The starting design was a nanobody modelled against a response regulatory domain-containing protein from Ktedonobacteria, where it lay across a helical patch and the neighbouring loops. Nothing was tested at the bench, so all structures and effects on binding are computed predictions.

Target sequence: MGKKQQIRAQQTSGNHILIVDDDPILGGLLVDIFQEESYQVLHVLSGERAQNVLQTETPMLVLLDYHLPGMNGLELAHWLRKREASRHIPIILMSADMPAAAHDERHLRTLRKPFELERILQWVAELLTA

Starting nanobody: EVQLVESGGGLVKPGGSLRLSCAASGFTISDYLMAWFRQAPGKEREFVSAISPKGDLIYARSVKGRFTISRDNAKNSLYLQMNSLRAEDTAVYYCAAYYPPDGETPSRLSAYWGQGTLVTVSS

Residues are numbered sequentially along each chain, not by an antibody scheme. The binder's Leu33 in CDR1 and Tyr98, Pro100 and Leu109 in CDR3 covered a hydrophobic helix face formed by target Ile25, Leu26, Gly28 and Leu29. In CDR2, Ile58 rested against target Leu26, Phe115 and Leu117, while Tyr59 made backbone hydrogen bonds with the latter two. Binder Lys54, Asp56, Arg61 and Glu104 formed salt bridges with target Asp22, Lys113, Glu116 and Arg49, respectively. Each variant was built on, and compared with, the current lead, initially this design.

The variant L33W+A50F+E104Q was expected to be a weaker binder and was set aside. Binder Leu33 had fitted against the target helix, Ala50 had grazed target Leu29, and Glu104 had paired with target Arg49. The variant could not be placed reliably. Crowding by two aromatic rings or loss of the charge pair may have been responsible.

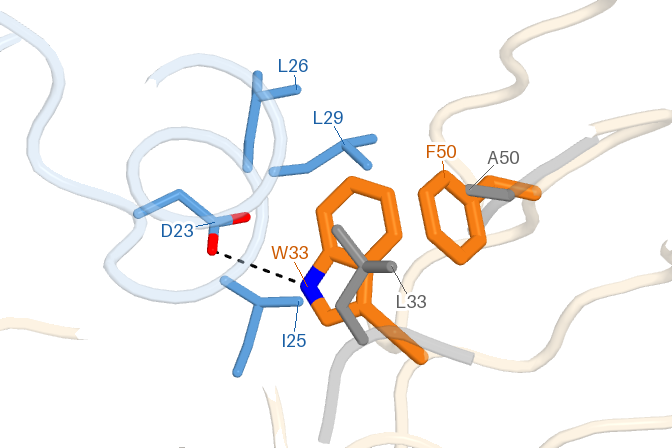
L33W and A50F near target Asp23, Ile25, Leu26 and Leu29, with old side chains gray, new ones orange and target residues blue. In every panel, a dashed line is a polar contact in that particular model; a bond that most other predictions lack is treated as absent in the text.

P53R was expected to make a much stronger binder, and it became the current lead. The CDR2 proline had touched target Ile25. Arginine kept that contact and added a salt bridge to target Asp23, plausibly suiting this acidic loop. The pose also shifted, removing both the hydrogen bond from binder Ser52 to Asp23 and a close approach of binder Asp56 to that same negative residue, so relief of repulsion may have contributed.

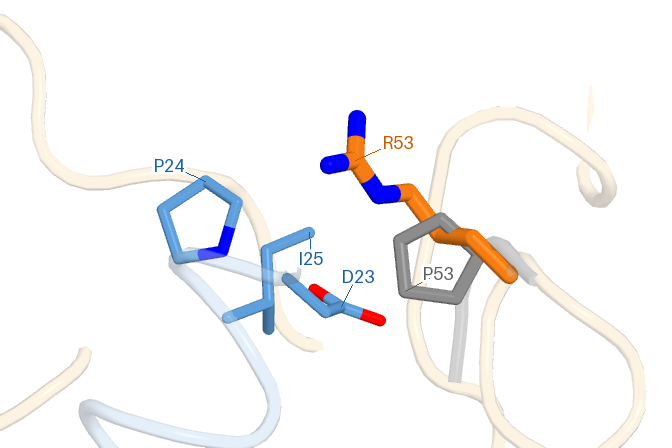
P53R beside target Asp23, Pro24 and Ile25.

With L33F+Y59R, a much weaker binder was expected. Binder Leu33 had sat on the hydrophobic helix and Tyr59 against target Pro114. No dependable pose emerged to show whether the bulkier ring or the added charge was at fault.

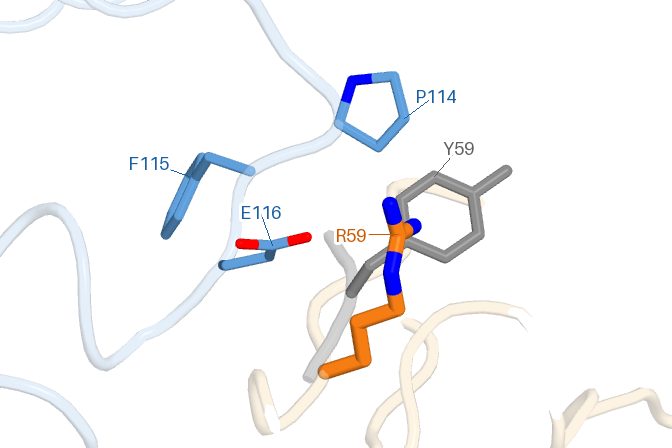
Y59R with target Pro114, Phe115 and Glu116.

L57R+Y59F+S107H was expected to be a stronger binder, and all three changes were carried forward. Binder positions 57 and 59 kept their backbone hydrogen bonds. Where tyrosine had packed only against target Pro114, phenylalanine also met Phe115 and Glu116, perhaps settling closer without the hydroxyl. In CDR3, His107 reached target Gln6, while framework Lys64 lost its contacts with target Pro114 and Glu116. The gain could not be assigned to any one change.

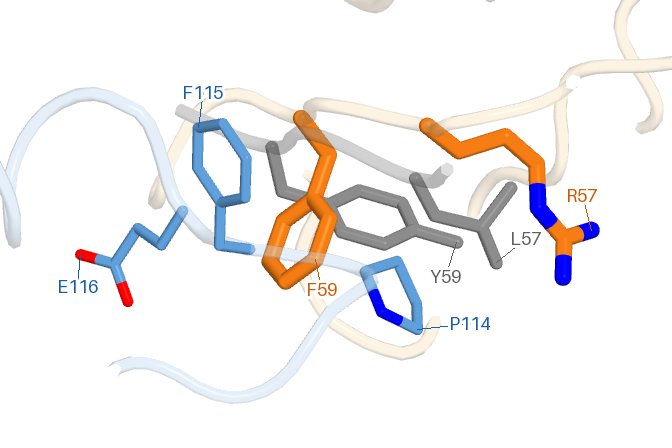
Y59F and L57R alongside target Pro114, Phe115 and Glu116.

The single change L109R gave what was expected to be a much weaker binder. This CDR3 leucine had covered target Ile25, Gly28 and Leu29, with a backbone hydrogen bond to Asp32, whereas arginine held no lasting contact. A long, charged side chain was probably a poor match for this nonpolar surface.

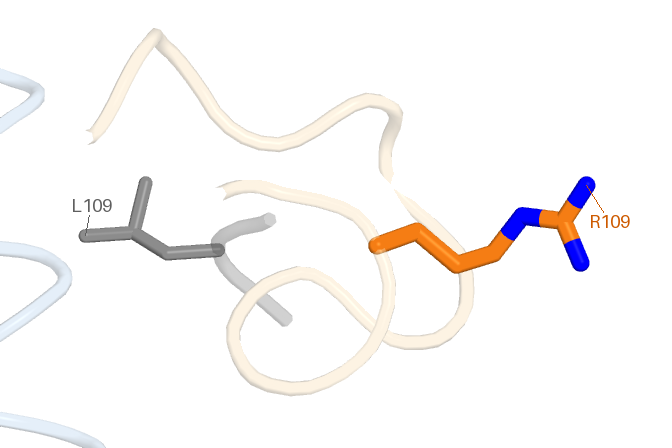
L109R, with the old binder laid onto the new pose and no target residue near enough to draw.

Y32F+D102E+L109S was also expected to bind much more weakly. Binder positions 32 and 102 had been marginal to the interface. At 109, serine gave up the leucine's helix packing and only brushed target Asp32. That loss was the likeliest cause, although this variant did not isolate it.

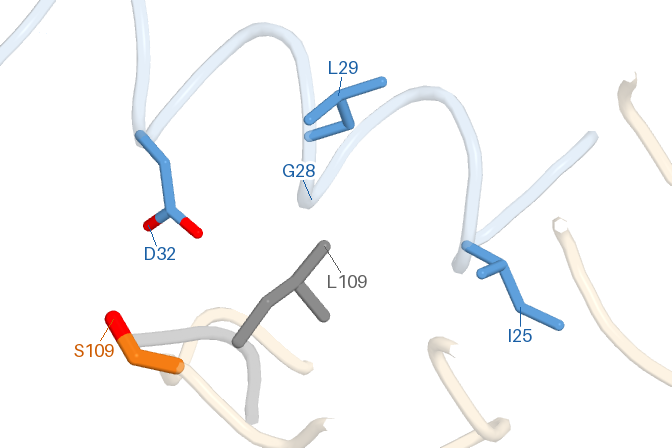
L109S near target Ile25, Gly28, Leu29 and Asp32.

A stronger binder was expected from Y32L+S110G, which became the current lead. Binder residue 32 in CDR1 only grazed target Ile25 before and after, and residue 110 in CDR3 had no stable contact in either form. Binder Arg53 lost packing against target Pro24 and Ile25. The contacts did not explain the improvement.

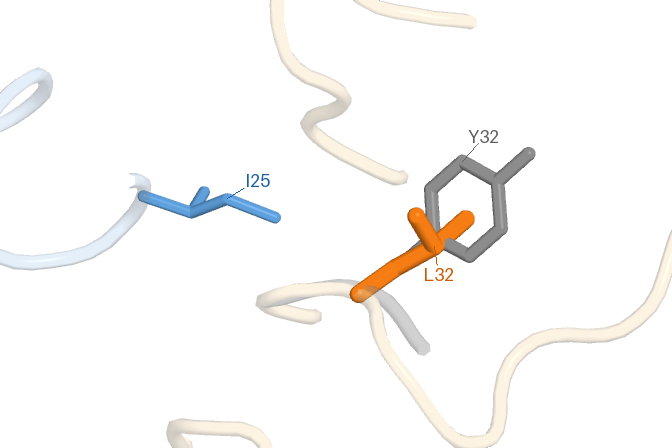
Y32L next to target Ile25.

R57F was expected to be a weaker binder. Both residues lay against target Pro114 and made the same backbone hydrogen bond with Phe115, so the contacts offered no explanation. The arginine's charge may have suited the generally acidic target better.

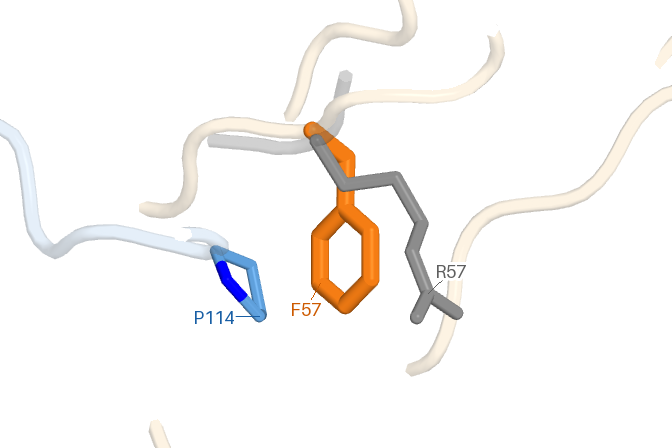
R57F beside target Pro114.

For L33W+F59H, the expectation was a much weaker binder. The changes replaced the binder's leucine on the helix and its phenylalanine along target Pro114 to Glu116, and the resulting pose was uncertain. An aromatic residue at binder position 33 had again accompanied a loss, suggesting limited room there, though it was never tried alone.

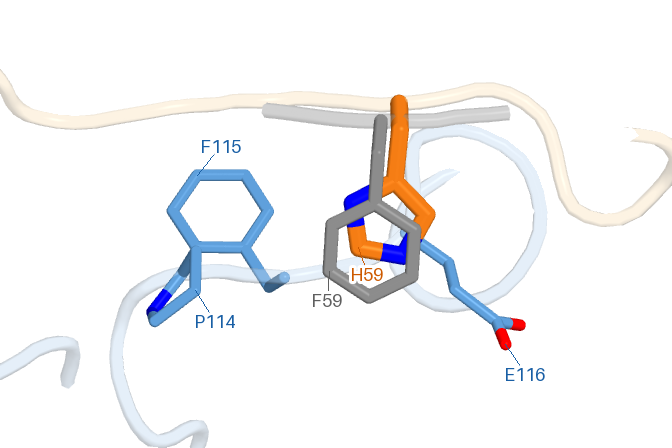
F59H with target Pro114, Phe115 and Glu116.

R53Y+F59H+H107K was expected to bind more weakly. In the current lead, Arg53 by now only skimmed target Asp22 to Pro24, and His107 only skimmed the helix. The pose shifted, with Tyr53 lying against target Asp23 and Lys107 finding no steady partner. Binder His59 kept the backbone bonds but lost target Pro114. Reduced packing there, or removal of a positive charge beside the acidic loop, could have accounted for the decline.

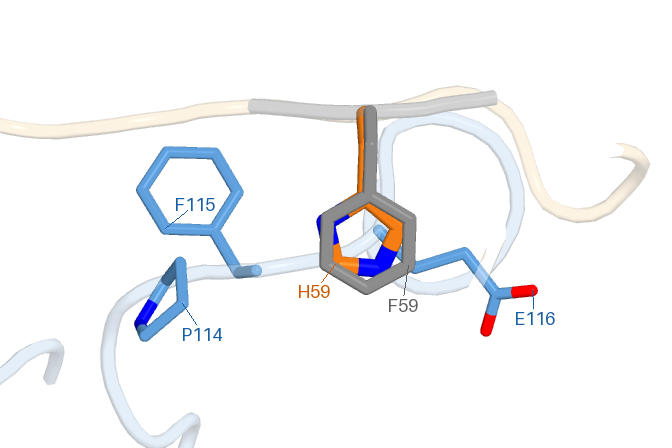
F59H alongside target Pro114, Phe115 and Glu116.

On its own, D56M was expected to yield a much weaker binder. The CDR2 aspartate had formed a salt bridge with target Lys113. Methionine touched more of the target, reaching Leu26 and Phe115 as well as Lys113, but could not pair with the charge. The added hydrophobic contact apparently did not make up for the bridge.

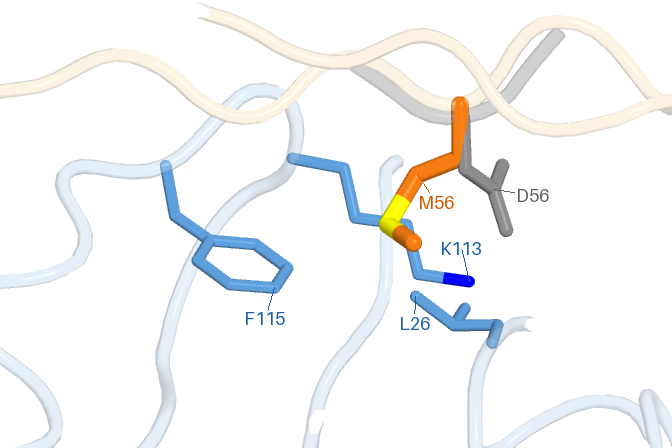
D56M among target Leu26, Lys113 and Phe115.

R57K+I58N was likewise expected to be a much weaker binder, and it had no trustworthy pose. Lysine preserved the charge at binder position 57, whereas asparagine put a polar amide where Ile58 had met target Phe115 and Leu117. The second change therefore seemed the more probable cause.

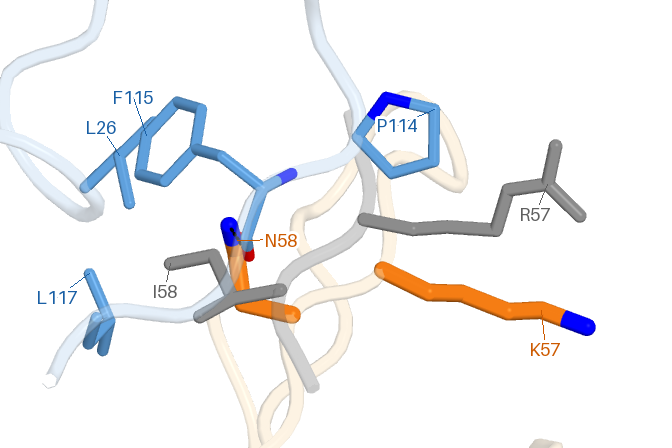
I58N and R57K near target Leu26, Pro114, Phe115 and Leu117.

Much weaker binding was expected of F59Q+P100F+H107K. Binder Gln59 retained the backbone hydrogen bonds but none of the ring's packing. In CDR3, Phe100 added target Pro24 to the existing Ile25 contact, and Lys107 stayed clear of the target. The backbone bonds at 59 may have been insufficient without a ring, although the other changes could also have been costly.

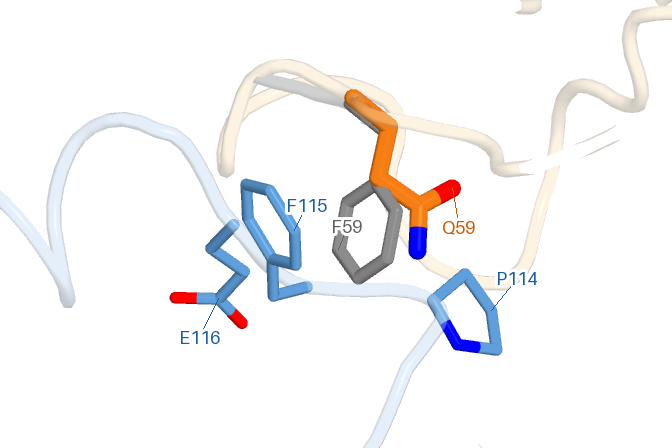
F59Q beside target Pro114, Phe115 and Glu116.

K54N+L109M was expected to be a much weaker binder too. Asparagine removed the salt bridge from binder Lys54 to target Asp22, and methionine kept target Ile25 and Gly28 but missed Leu29. Binder Phe59 also lost its packing against target Phe115 and Glu116. Charge pairing and hydrophobic fit suffered together, so their effects could not be separated.

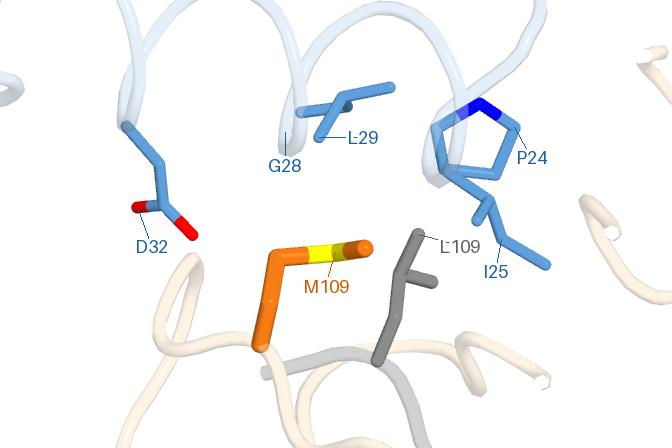
L109M with target Pro24, Ile25, Gly28, Leu29 and Asp32.

With L109Y alone, the design was expected to bind much more weakly. Tyrosine packed against target Pro24, Ile25 and Gly28 and hydrogen-bonded to the Pro24 backbone, yet it lost Leu29. Every replacement for binder Leu109 had given up that contact, suggesting that leucine's branched shape mattered beyond its hydrophobicity.

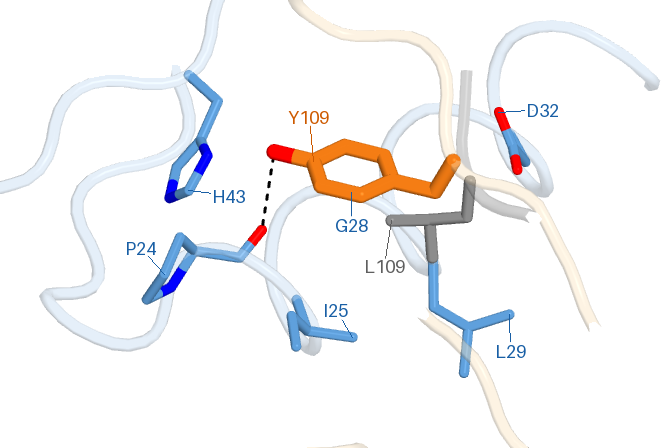
L109Y near target Pro24, Ile25, Gly28 and Leu29.

R57L+F59Y+H107N, which restored two starting residues, was expected to be a weaker binder. The packing of binder Tyr59 shrank back to target Pro114, framework Lys64 regained its earlier contacts, and Asn107 made no persistent contact. This was consistent with a benefit from Arg57, Phe59 or both, although position 107 had changed as well.

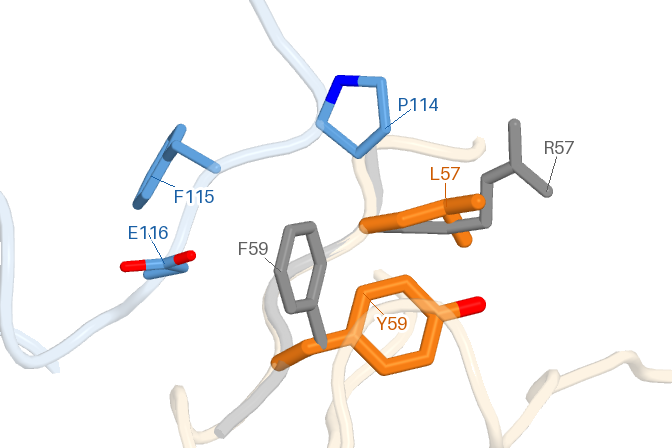
F59Y and R57L alongside target Pro114, Phe115 and Glu116.

A much weaker binder was expected from D56N+F59L+Y99Q. It removed the charge that paired with target Lys113 and the ring beside target Pro114 to Glu116, while binder Tyr99 had been peripheral. No reliable pose was obtained, but the result agreed with the earlier cost of replacing binder Asp56.

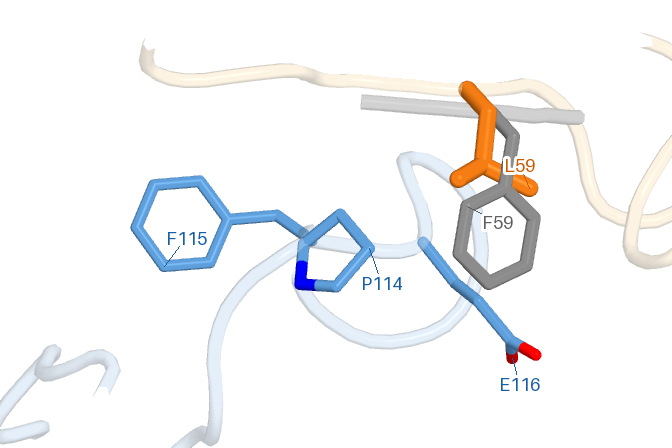
F59L with target Pro114, Phe115 and Glu116.

K54R was expected to bind about as well as the current lead and was not adopted. Arginine kept the salt bridge to target Asp22 and added one to Asp65, but it also approached the target's positive Lys113. The new attraction and repulsion may have cancelled.

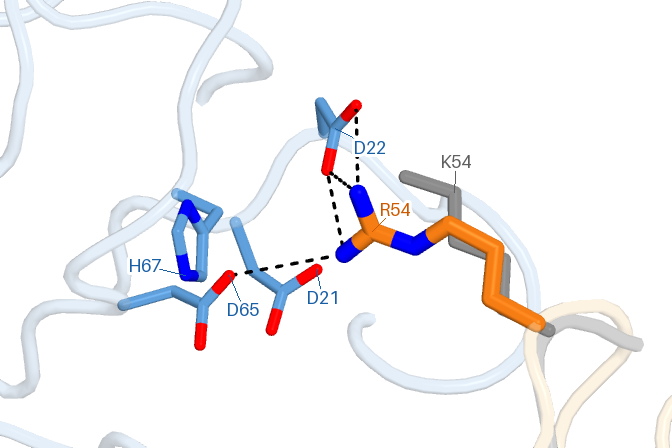
K54R among target Asp21, Asp22, Asp65 and His67.

The best design overall carried Y32L+P53R+L57R+Y59F+S107H+S110G. It was expected to be a much stronger binder than the starting nanobody, and its interface was predicted with confidence.

Final nanobody: EVQLVESGGGLVKPGGSLRLSCAASGFTISDLLMAWFRQAPGKEREFVSAISRKGDRIFARSVKGRFTISRDNAKNSLYLQMNSLRAEDTAVYYCAAYYPPDGETPHRLGAYWGQGTLVTVSS

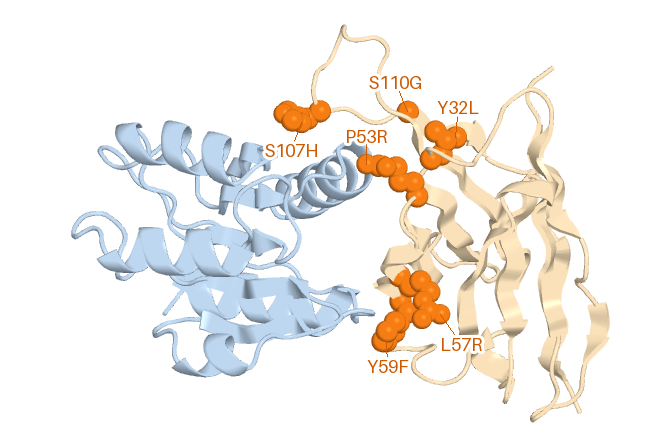
The whole final complex, with the target pale blue, the binder pale orange and side chains that differ from the start as orange spheres.

Against this target, the predictions favored closely fitted hydrophobic side chains flanked by matched charges. On the helix bearing target Ile25 and Leu29, they favored leucine at binder positions 33 and 109, accompanied by the unvaried Tyr98 and Pro100. Along target Pro114 to Leu117, they favored a backbone-bonded CDR2 strand with arginine at 57, hydrophobic isoleucine at 58 and phenylalanine at 59, supported by framework Phe47 and Arg61. The evidence at 33, 58 and 59 came only from combined changes.

The preferred binder charges were positive at 54 for target Asp22 and negative at 56 for target Lys113. Arginine at 53 beside the acidic loop gave a large predicted gain, although its salt bridge did not persist in the final model. The predictions argued against aromatic bulk at 33, polar replacements at 58 and 59, neutralizing 54 or 56, and every substitute tried at 109. Extra contacts were no guarantee of stronger predicted binding when they came at the expense of the bridge to target Lys113 or the fit against target Leu29.